# Designing a helical minibinder against a barstar-domain protein

The target is a barstar (barnase inhibitor) domain-containing protein from Winkia, and the sequence shown may be just one domain of it. Its binding site is mostly helical, with exposed hydrophobic side chains among charged ones.

Target sequence: MDIISRQFFPHLEGRVVENIWPYLTGEYQKIVNFDASVGEFWDAMGSALEGASVAGYRVPEELLKAVEEECDDLSYAPDSIDRWIATRFLDKIRAFDDVPASVS

Starting binder, 68 residues: SREKEERLAELREELDEPLWDLHTLGALLYIAISEGDAEKAVSTAEEIAETLREIEEVVRKIAEVLAQ

Backbone model:
């Protein structure tokens, strides 16, 4: 399944969703595409991060840090739902073992 | 008071997960209807109703604190 409307993703959300996409279940792929189809790209990224946590996929650290930095750049308060959406699974994802990406 | 403000902050945080669940369930309902999966559509609608009851309970607690 291809990412619908991928050319309209903001830079960060697009990078995160594209990285996670091959590891998502079909159900999470459909949720991400639905979010993107209605212009909810932050939510699409949040759904992708949730799917990564379910799949046990260790997202590259540079992307996890970029998510945290974007929350700061957007001035999301510590208790805002938009920060919670982006960050609630980051610690769990960091705990997964790395897969050597260069082996494939 | 500080205690009241802290209680309201805690209750607002309790809404994060059920509000996100509604977003996810809304997407799943739309998908189920689009795919003609009536059984999944009905079960998803039932989950939405349960999530709304959870939200209503938290909102009632918030209203009680605001009335103090």
């Amino acid at each position: 399944m291809d990412i619908i409307s991928r050319q309209f993703f903001p830079h960060l959300e697009g990078r995160v969703v594209e990285n996670i996409w091959p590891y998502l279940t079909g159900e999470y792929q459909k949720i991400v595409n639905f979010d993107a189809s209605v212009g909810e790209f932050w939510d699409a990224m949040g759904s992708a991060l949730e799917g990564a946590s379910v799949a046990g996929y260790r997202v590259p650290e540079e992307l996890l840090k970029a998510v945290e930095e974007e929350c700061d750049d957007l001035s999301y308060a510590p208790d805002s739902i938009d920060r919670w959406i982006a960050t609630r699974f980051l610690d769990k994802i960091r705990a997964f073992d790395d897969v050597p990406a260069s082996v494939s | 008071s500080r205690e009241k403000e802290e209680r309201l902050a805690e209750l607002r945080e309790e809404l994060d997960e059920p509000l996100w669940d509604l977003h996810t369930l809304g997407a799943l309902l739309y998908i189920a209807i689009s795919e003609g999966d009536a059984e999944k559509a009905v079960s998803t609608a039932e989950e939405i109703a349960e999530t709304l009851r959870e939200i209503e309970e938290v909102v009632r607690k918030i209203a009680e604190v605001l009335a103090q």

Nothing here has been assayed: all structures and effects on binding are model predictions.

The binder's first helix lies across the site, running from target Ile81 and Trp84, past Asp43 and Asp35, to Phe34, Ile31, Lys30 and Glu27. Its second helix contributes Lys40. Each variant is compared with the parent sequence, the best design so far.

## 1. D16R and P18R

Together, D16R and P18R are predicted to be beneficial. Binder Arg16 rests against target Trp84, as the aspartate did, and binder Glu13 gains a hydrogen bond to that tryptophan. Position 18 makes no lasting target contact either way, but removing proline may steady the first helix. Neither substitution can be credited alone, and both carry forward.

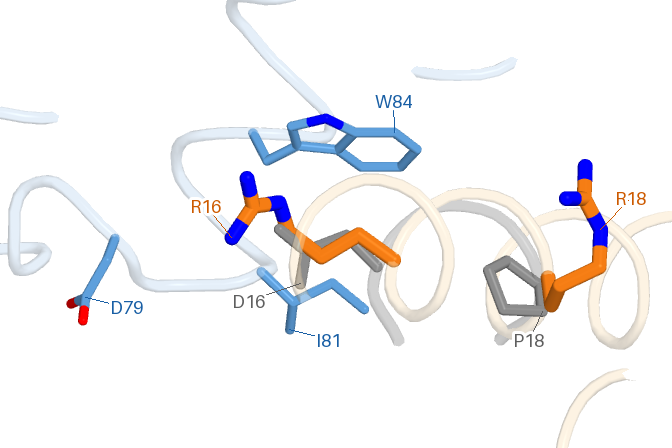
D16R and P18R near target Asp79, Ile81 and Trp84, with old side chains gray, new ones orange and target residues blue. Only one of the repeated predictions is pictured each time, with dashes for its possible hydrogen bonds; the discussion ignores those that don't recur across predictions.

## 2. A27V and I31T

A27V with I31T ranks far lower, and no reliable binding pose emerges. In the parent, binder Ala27 sits against target Ile31 and Phe34, while the binder's own Ile31 meets target Lys30 and Ile31. Valine may crowd the first spot, and threonine offers less hydrophobic surface at the second.

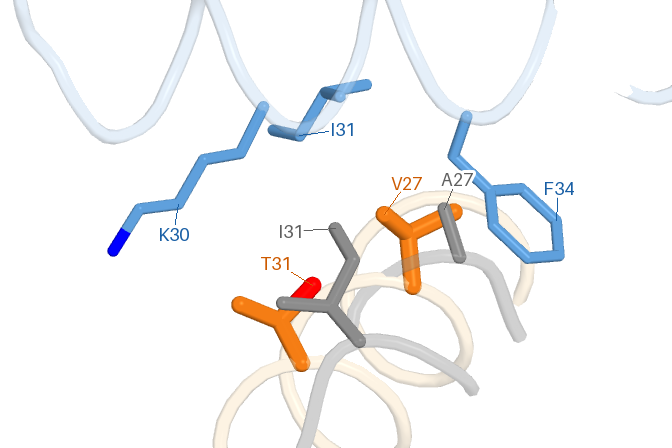
A27V and I31T beside target Lys30, Ile31 and Phe34.

## 3. E13K and I31V

Combining E13K with I31V gives a large predicted loss. The binder cannot be placed with confidence, so only the old contacts offer clues. Lysine cannot accept the hydrogen bond that binder Glu13 takes from target Trp84, and valine shortens the side chain reaching target Lys30 and Ile31. Either could matter.

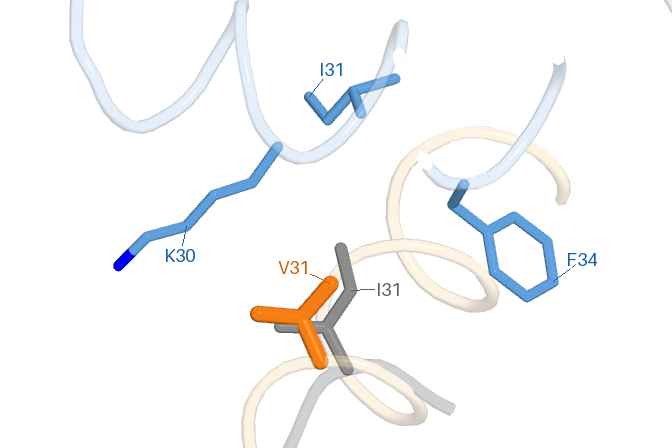
I31V with target Lys30, Ile31 and Phe34.

## 4. E13D and E17A

The E13D, E17A variant is predicted to be strongly deleterious, and its docking is uncertain. Both original binder glutamates touch target Trp84. Aspartate keeps the charge but may fall short of the hydrogen bond, while alanine removes most of the side chain lying against the ring.

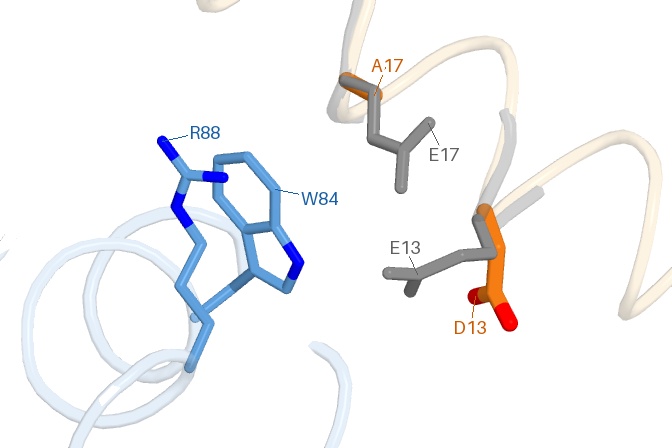
E17A and E13D near target Trp84 and Arg88.

## 5. R16M

R16M brings a predicted gain. Where binder Arg16 touched only target Trp84, methionine also reaches target Ile81. A flexible, uncharged side chain plausibly fits this hydrophobic pair better. Met16 joins the parent sequence.

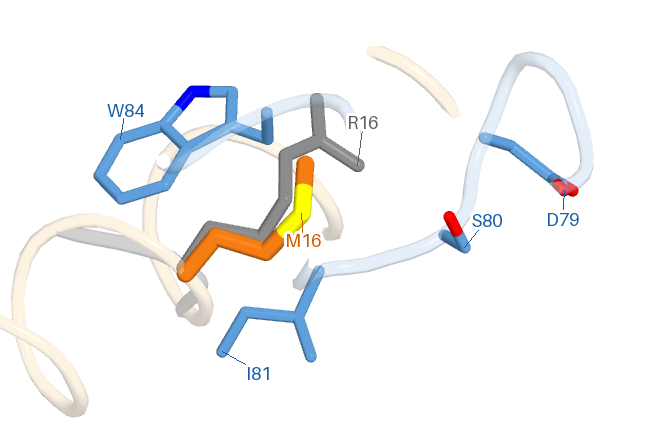
R16M among target Asp79, Ser80, Ile81 and Trp84.

## 6. H23F and L28Y

With H23F and L28Y, the design ranks much lower and lacks a dependable pose. Binder His23 normally hydrogen-bonds to target Asp35 and touches target Asp43; phenylalanine would put a nonpolar ring between these acids. Tyrosine may also be too bulky where binder Leu28 meets target Glu27 and Ile31.

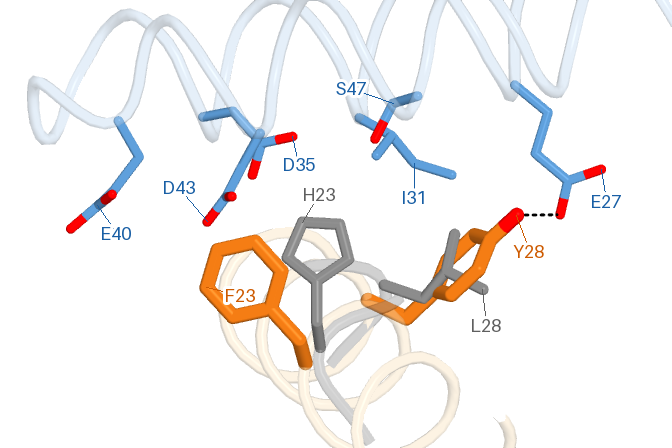
H23F and L28Y with target Glu27, Ile31, Asp35, Glu40, Asp43 and Ser47.

## 7. L28H

L28H is predicted to be deleterious. Binder His28 still touches target Ile31 and trades leucine's packing against target Glu27 for a hydrogen bond. That bond, probably competing with water, seems a poor exchange for a well-fitting aliphatic side chain.

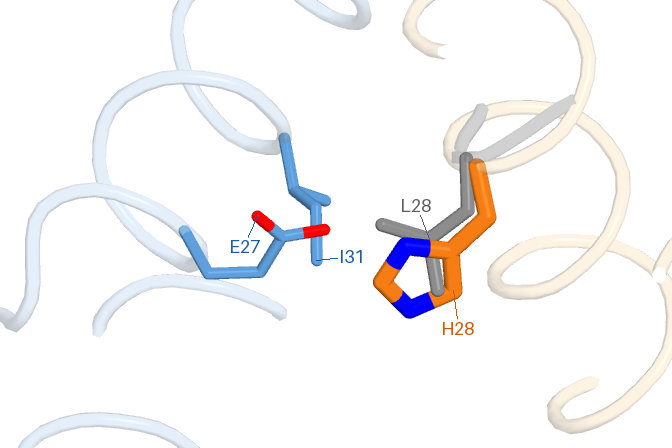
L28H next to target Glu27 and Ile31.

## 8. L19P and K40E

A large predicted loss follows L19P with K40E, and no convincing complex forms in the model. Proline removes the binder leucine that contacts target Ile81 and may kink the first helix. On the second helix, Lys40 only grazes target Glu27 in the parent, but glutamate there could be repelled.

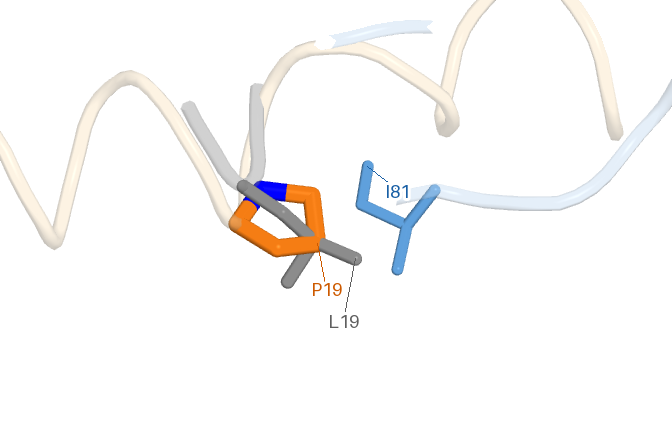
L19P beside target Ile81.

## 9. R12S and E17R

R12S plus E17R ranks far below the parent. Binder Arg12 forms a salt bridge with target Asp79, whereas serine holds no stable contact. Binder Arg17 still lies on target Trp84 but brings positive charge close to target Arg88. Lost attraction and added repulsion may both contribute.

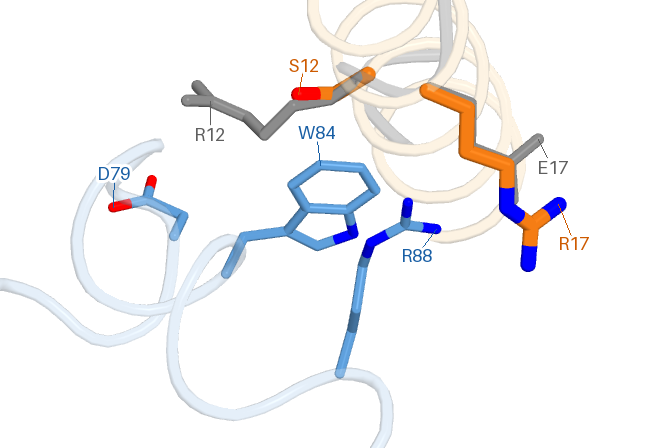
E17R and R12S near target Asp79, Trp84 and Arg88.

## 10. A27N and Y30H

A27N and Y30H together are predicted to be highly deleterious. Binder Asn27 keeps alanine's contacts and adds hydrogen bonds to target Asp35 and the backbone of target Ile31. Binder His30 touches target Phe34, as tyrosine did.

Farther along, however, binder Leu19, Trp20 and His23 lose their packing against target Ile81, Gly46 and Asp35, respectively. This suggests that the helix shifts, so local bonds come at the expense of the wider fit.

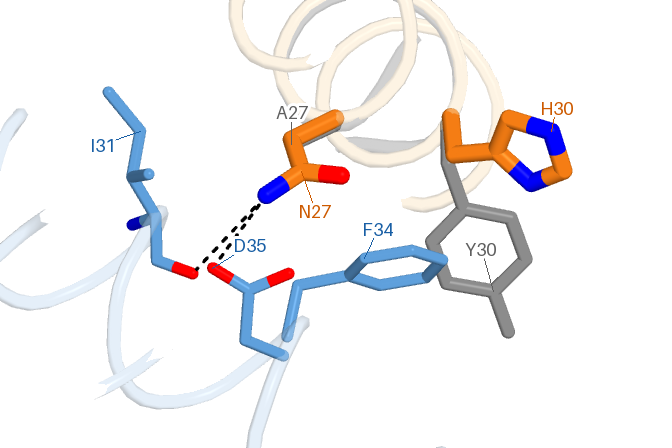
A27N and Y30H with target Ile31, Phe34 and Asp35.

## 11. I31D

I31D ranks lower. Binder Asp31 forms a salt bridge with target Lys30 but gives up target Ile31, which binder Thr24 now touches. Binder Lys40 ends up near the like-charged target Lys30, and binder Leu19, Trp20 and His23 lose contact with target Ile81, Gly46 and Asp43, respectively. The full isoleucine side chain appears to help seat the helix in a way that an ion pair cannot.

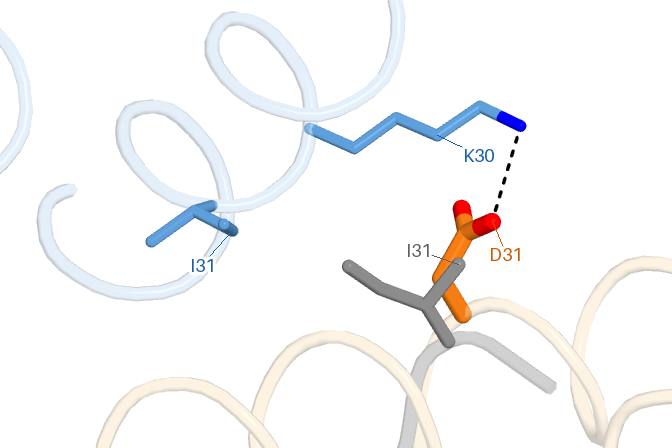
I31D beside target Lys30 and Ile31.

## 12. R12K and H23R

The pairing of R12K and H23R yields a predicted loss. Binder Lys12 preserves the salt bridge to target Asp79, and binder Arg23 forms bridges to target Asp35 and Asp43. Yet binder Leu19 leaves target Ile81, and binder Ala27 leaves target Ile31. The long arginine may prop the helix away from these hydrophobic partners, although its effect is not isolated.

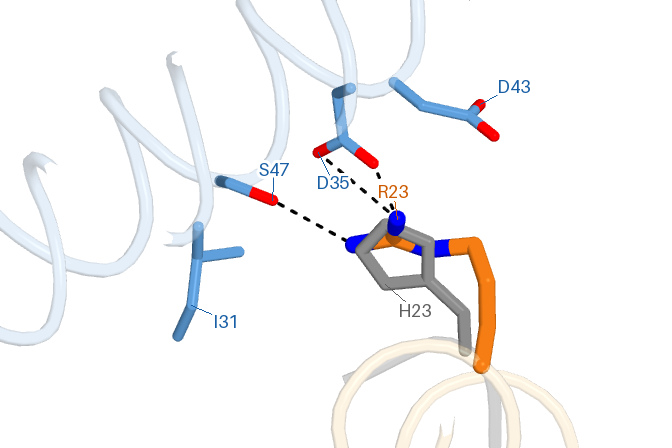
H23R with target Ile31, Asp35, Asp43 and Ser47.

## 13. M16K and E35R

M16K with E35R is predicted to be severely deleterious, leaving the binder's placement unresolved. Lysine puts a charge where binder Met16 covers target Ile81 and Trp84. Arginine replaces binder Glu35, the salt-bridge partner of target Lys30, with a like charge. Since an earlier parent docks with arginine at 16, positive charge there is unlikely to be the whole explanation.

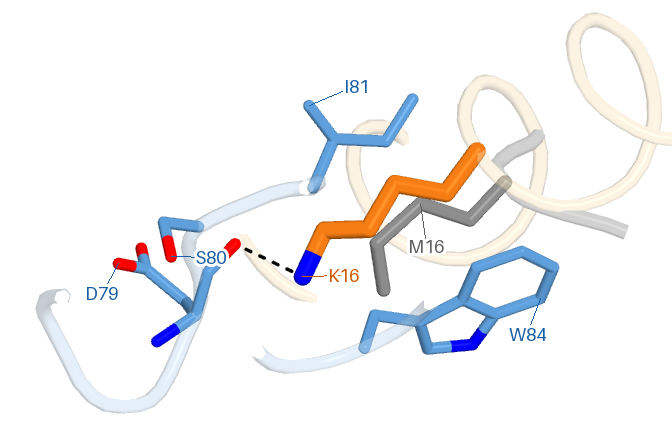
M16K near target Asp79, Ser80, Ile81 and Trp84.

## 14. M16F and K40R

The variant carrying M16F and K40R ranks higher. Binder Phe16 keeps methionine's contacts with target Ile81 and Trp84 and extends to the loop residues Asp79 and Ser80. Binder Arg40 forms a salt bridge with target Glu27, which lysine hardly reached. Broader packing and better charge pairing could each help, and both substitutions enter the parent sequence.

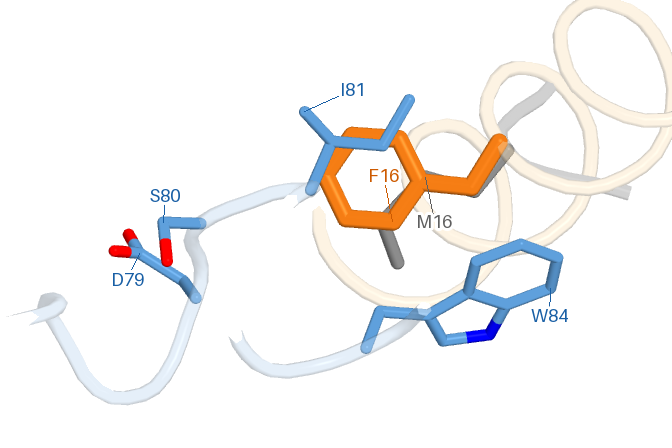
M16F among target Asp79, Ser80, Ile81 and Trp84.

## 15. E17I and W20H

E17I and W20H produce a large predicted loss, with no trustworthy pose. In the parent, binder Trp20 spans target Asp43, Gly46, Ser47, Trp84 and Ile85 and hydrogen-bonds to target Glu50. Histidine is probably too small to cover this surface. Isoleucine also replaces binder Glu17 against target Trp84, so the cause cannot be pinned on one position.

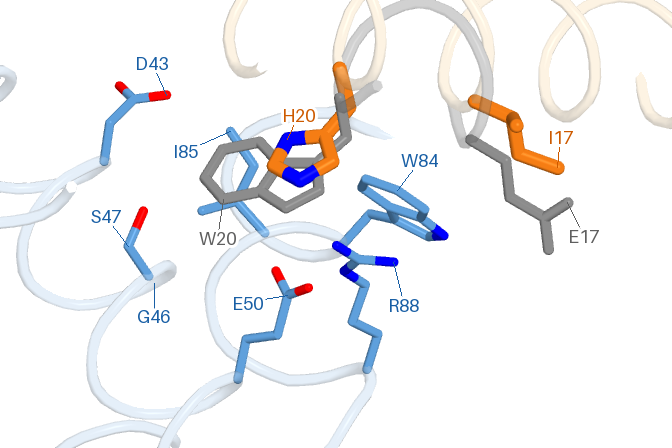
W20H and E17I with target Asp43, Gly46, Ser47, Glu50, Trp84, Ile85 and Arg88.

## 16. R12S and E17R

On the updated parent, R12S with E17R ranks far lower again. Here binder Arg12 lies against target Asp79 and hydrogen-bonds to its backbone, contacts that serine loses. Binder Arg17 again touches target Trp84 while approaching target Arg88. The same liabilities appear to persist with Phe16 and Arg40 present.

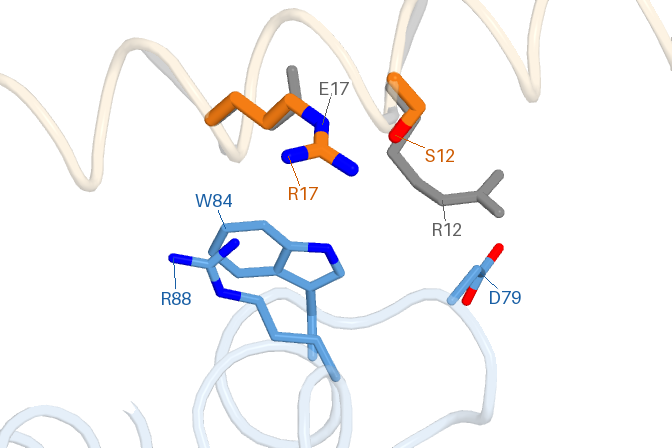
E17R and R12S beside target Asp79, Trp84 and Arg88.

## What the target wants

Variant 14 is the best overall, ranking far above the start with a confidently predicted interface. Its net substitutions are D16F, P18R and K40R.

Final binder: SREKEERLAELREELFERLWDLHTLGALLYIAISEGDAERAVSTAEEIAETLREIEEVVRKIAEVLAQ

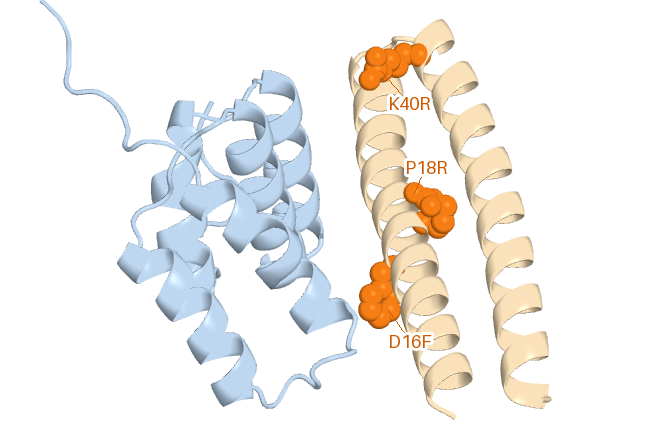
The final complex, with the target pale blue, the binder pale orange and side chains that differ from the start as orange spheres.

The predictions favor a helix seated on two hydrophobic patches. Around target Ile81 and Trp84, binder position 16 suits a large nonpolar side chain, alongside Leu19 and the broadly contacting Trp20. Around target Ile31 and Phe34, the favored binder has a small Ala27, aliphatic Leu28 and Ile31, and aromatic Tyr30. Between the patches, binder His23 offers a compact hydrogen-bonding partner to target Asp35.

At the edges, the preferred design pairs binder Arg12 with target Asp79, Glu13 and Glu17 with target Trp84, Glu35 with target Lys30, and Arg40 with target Glu27. Most of these preferences come from paired substitutions and remain tentative individually.

The predictions argue against proline within the contact helix, like charges facing target Arg88, Lys30 or Glu27, and smaller or polar replacements for the hydrophobic anchors. Several variants gain hydrogen bonds or salt bridges yet rank lower, so a new polar contact looks worthwhile only when the packing survives.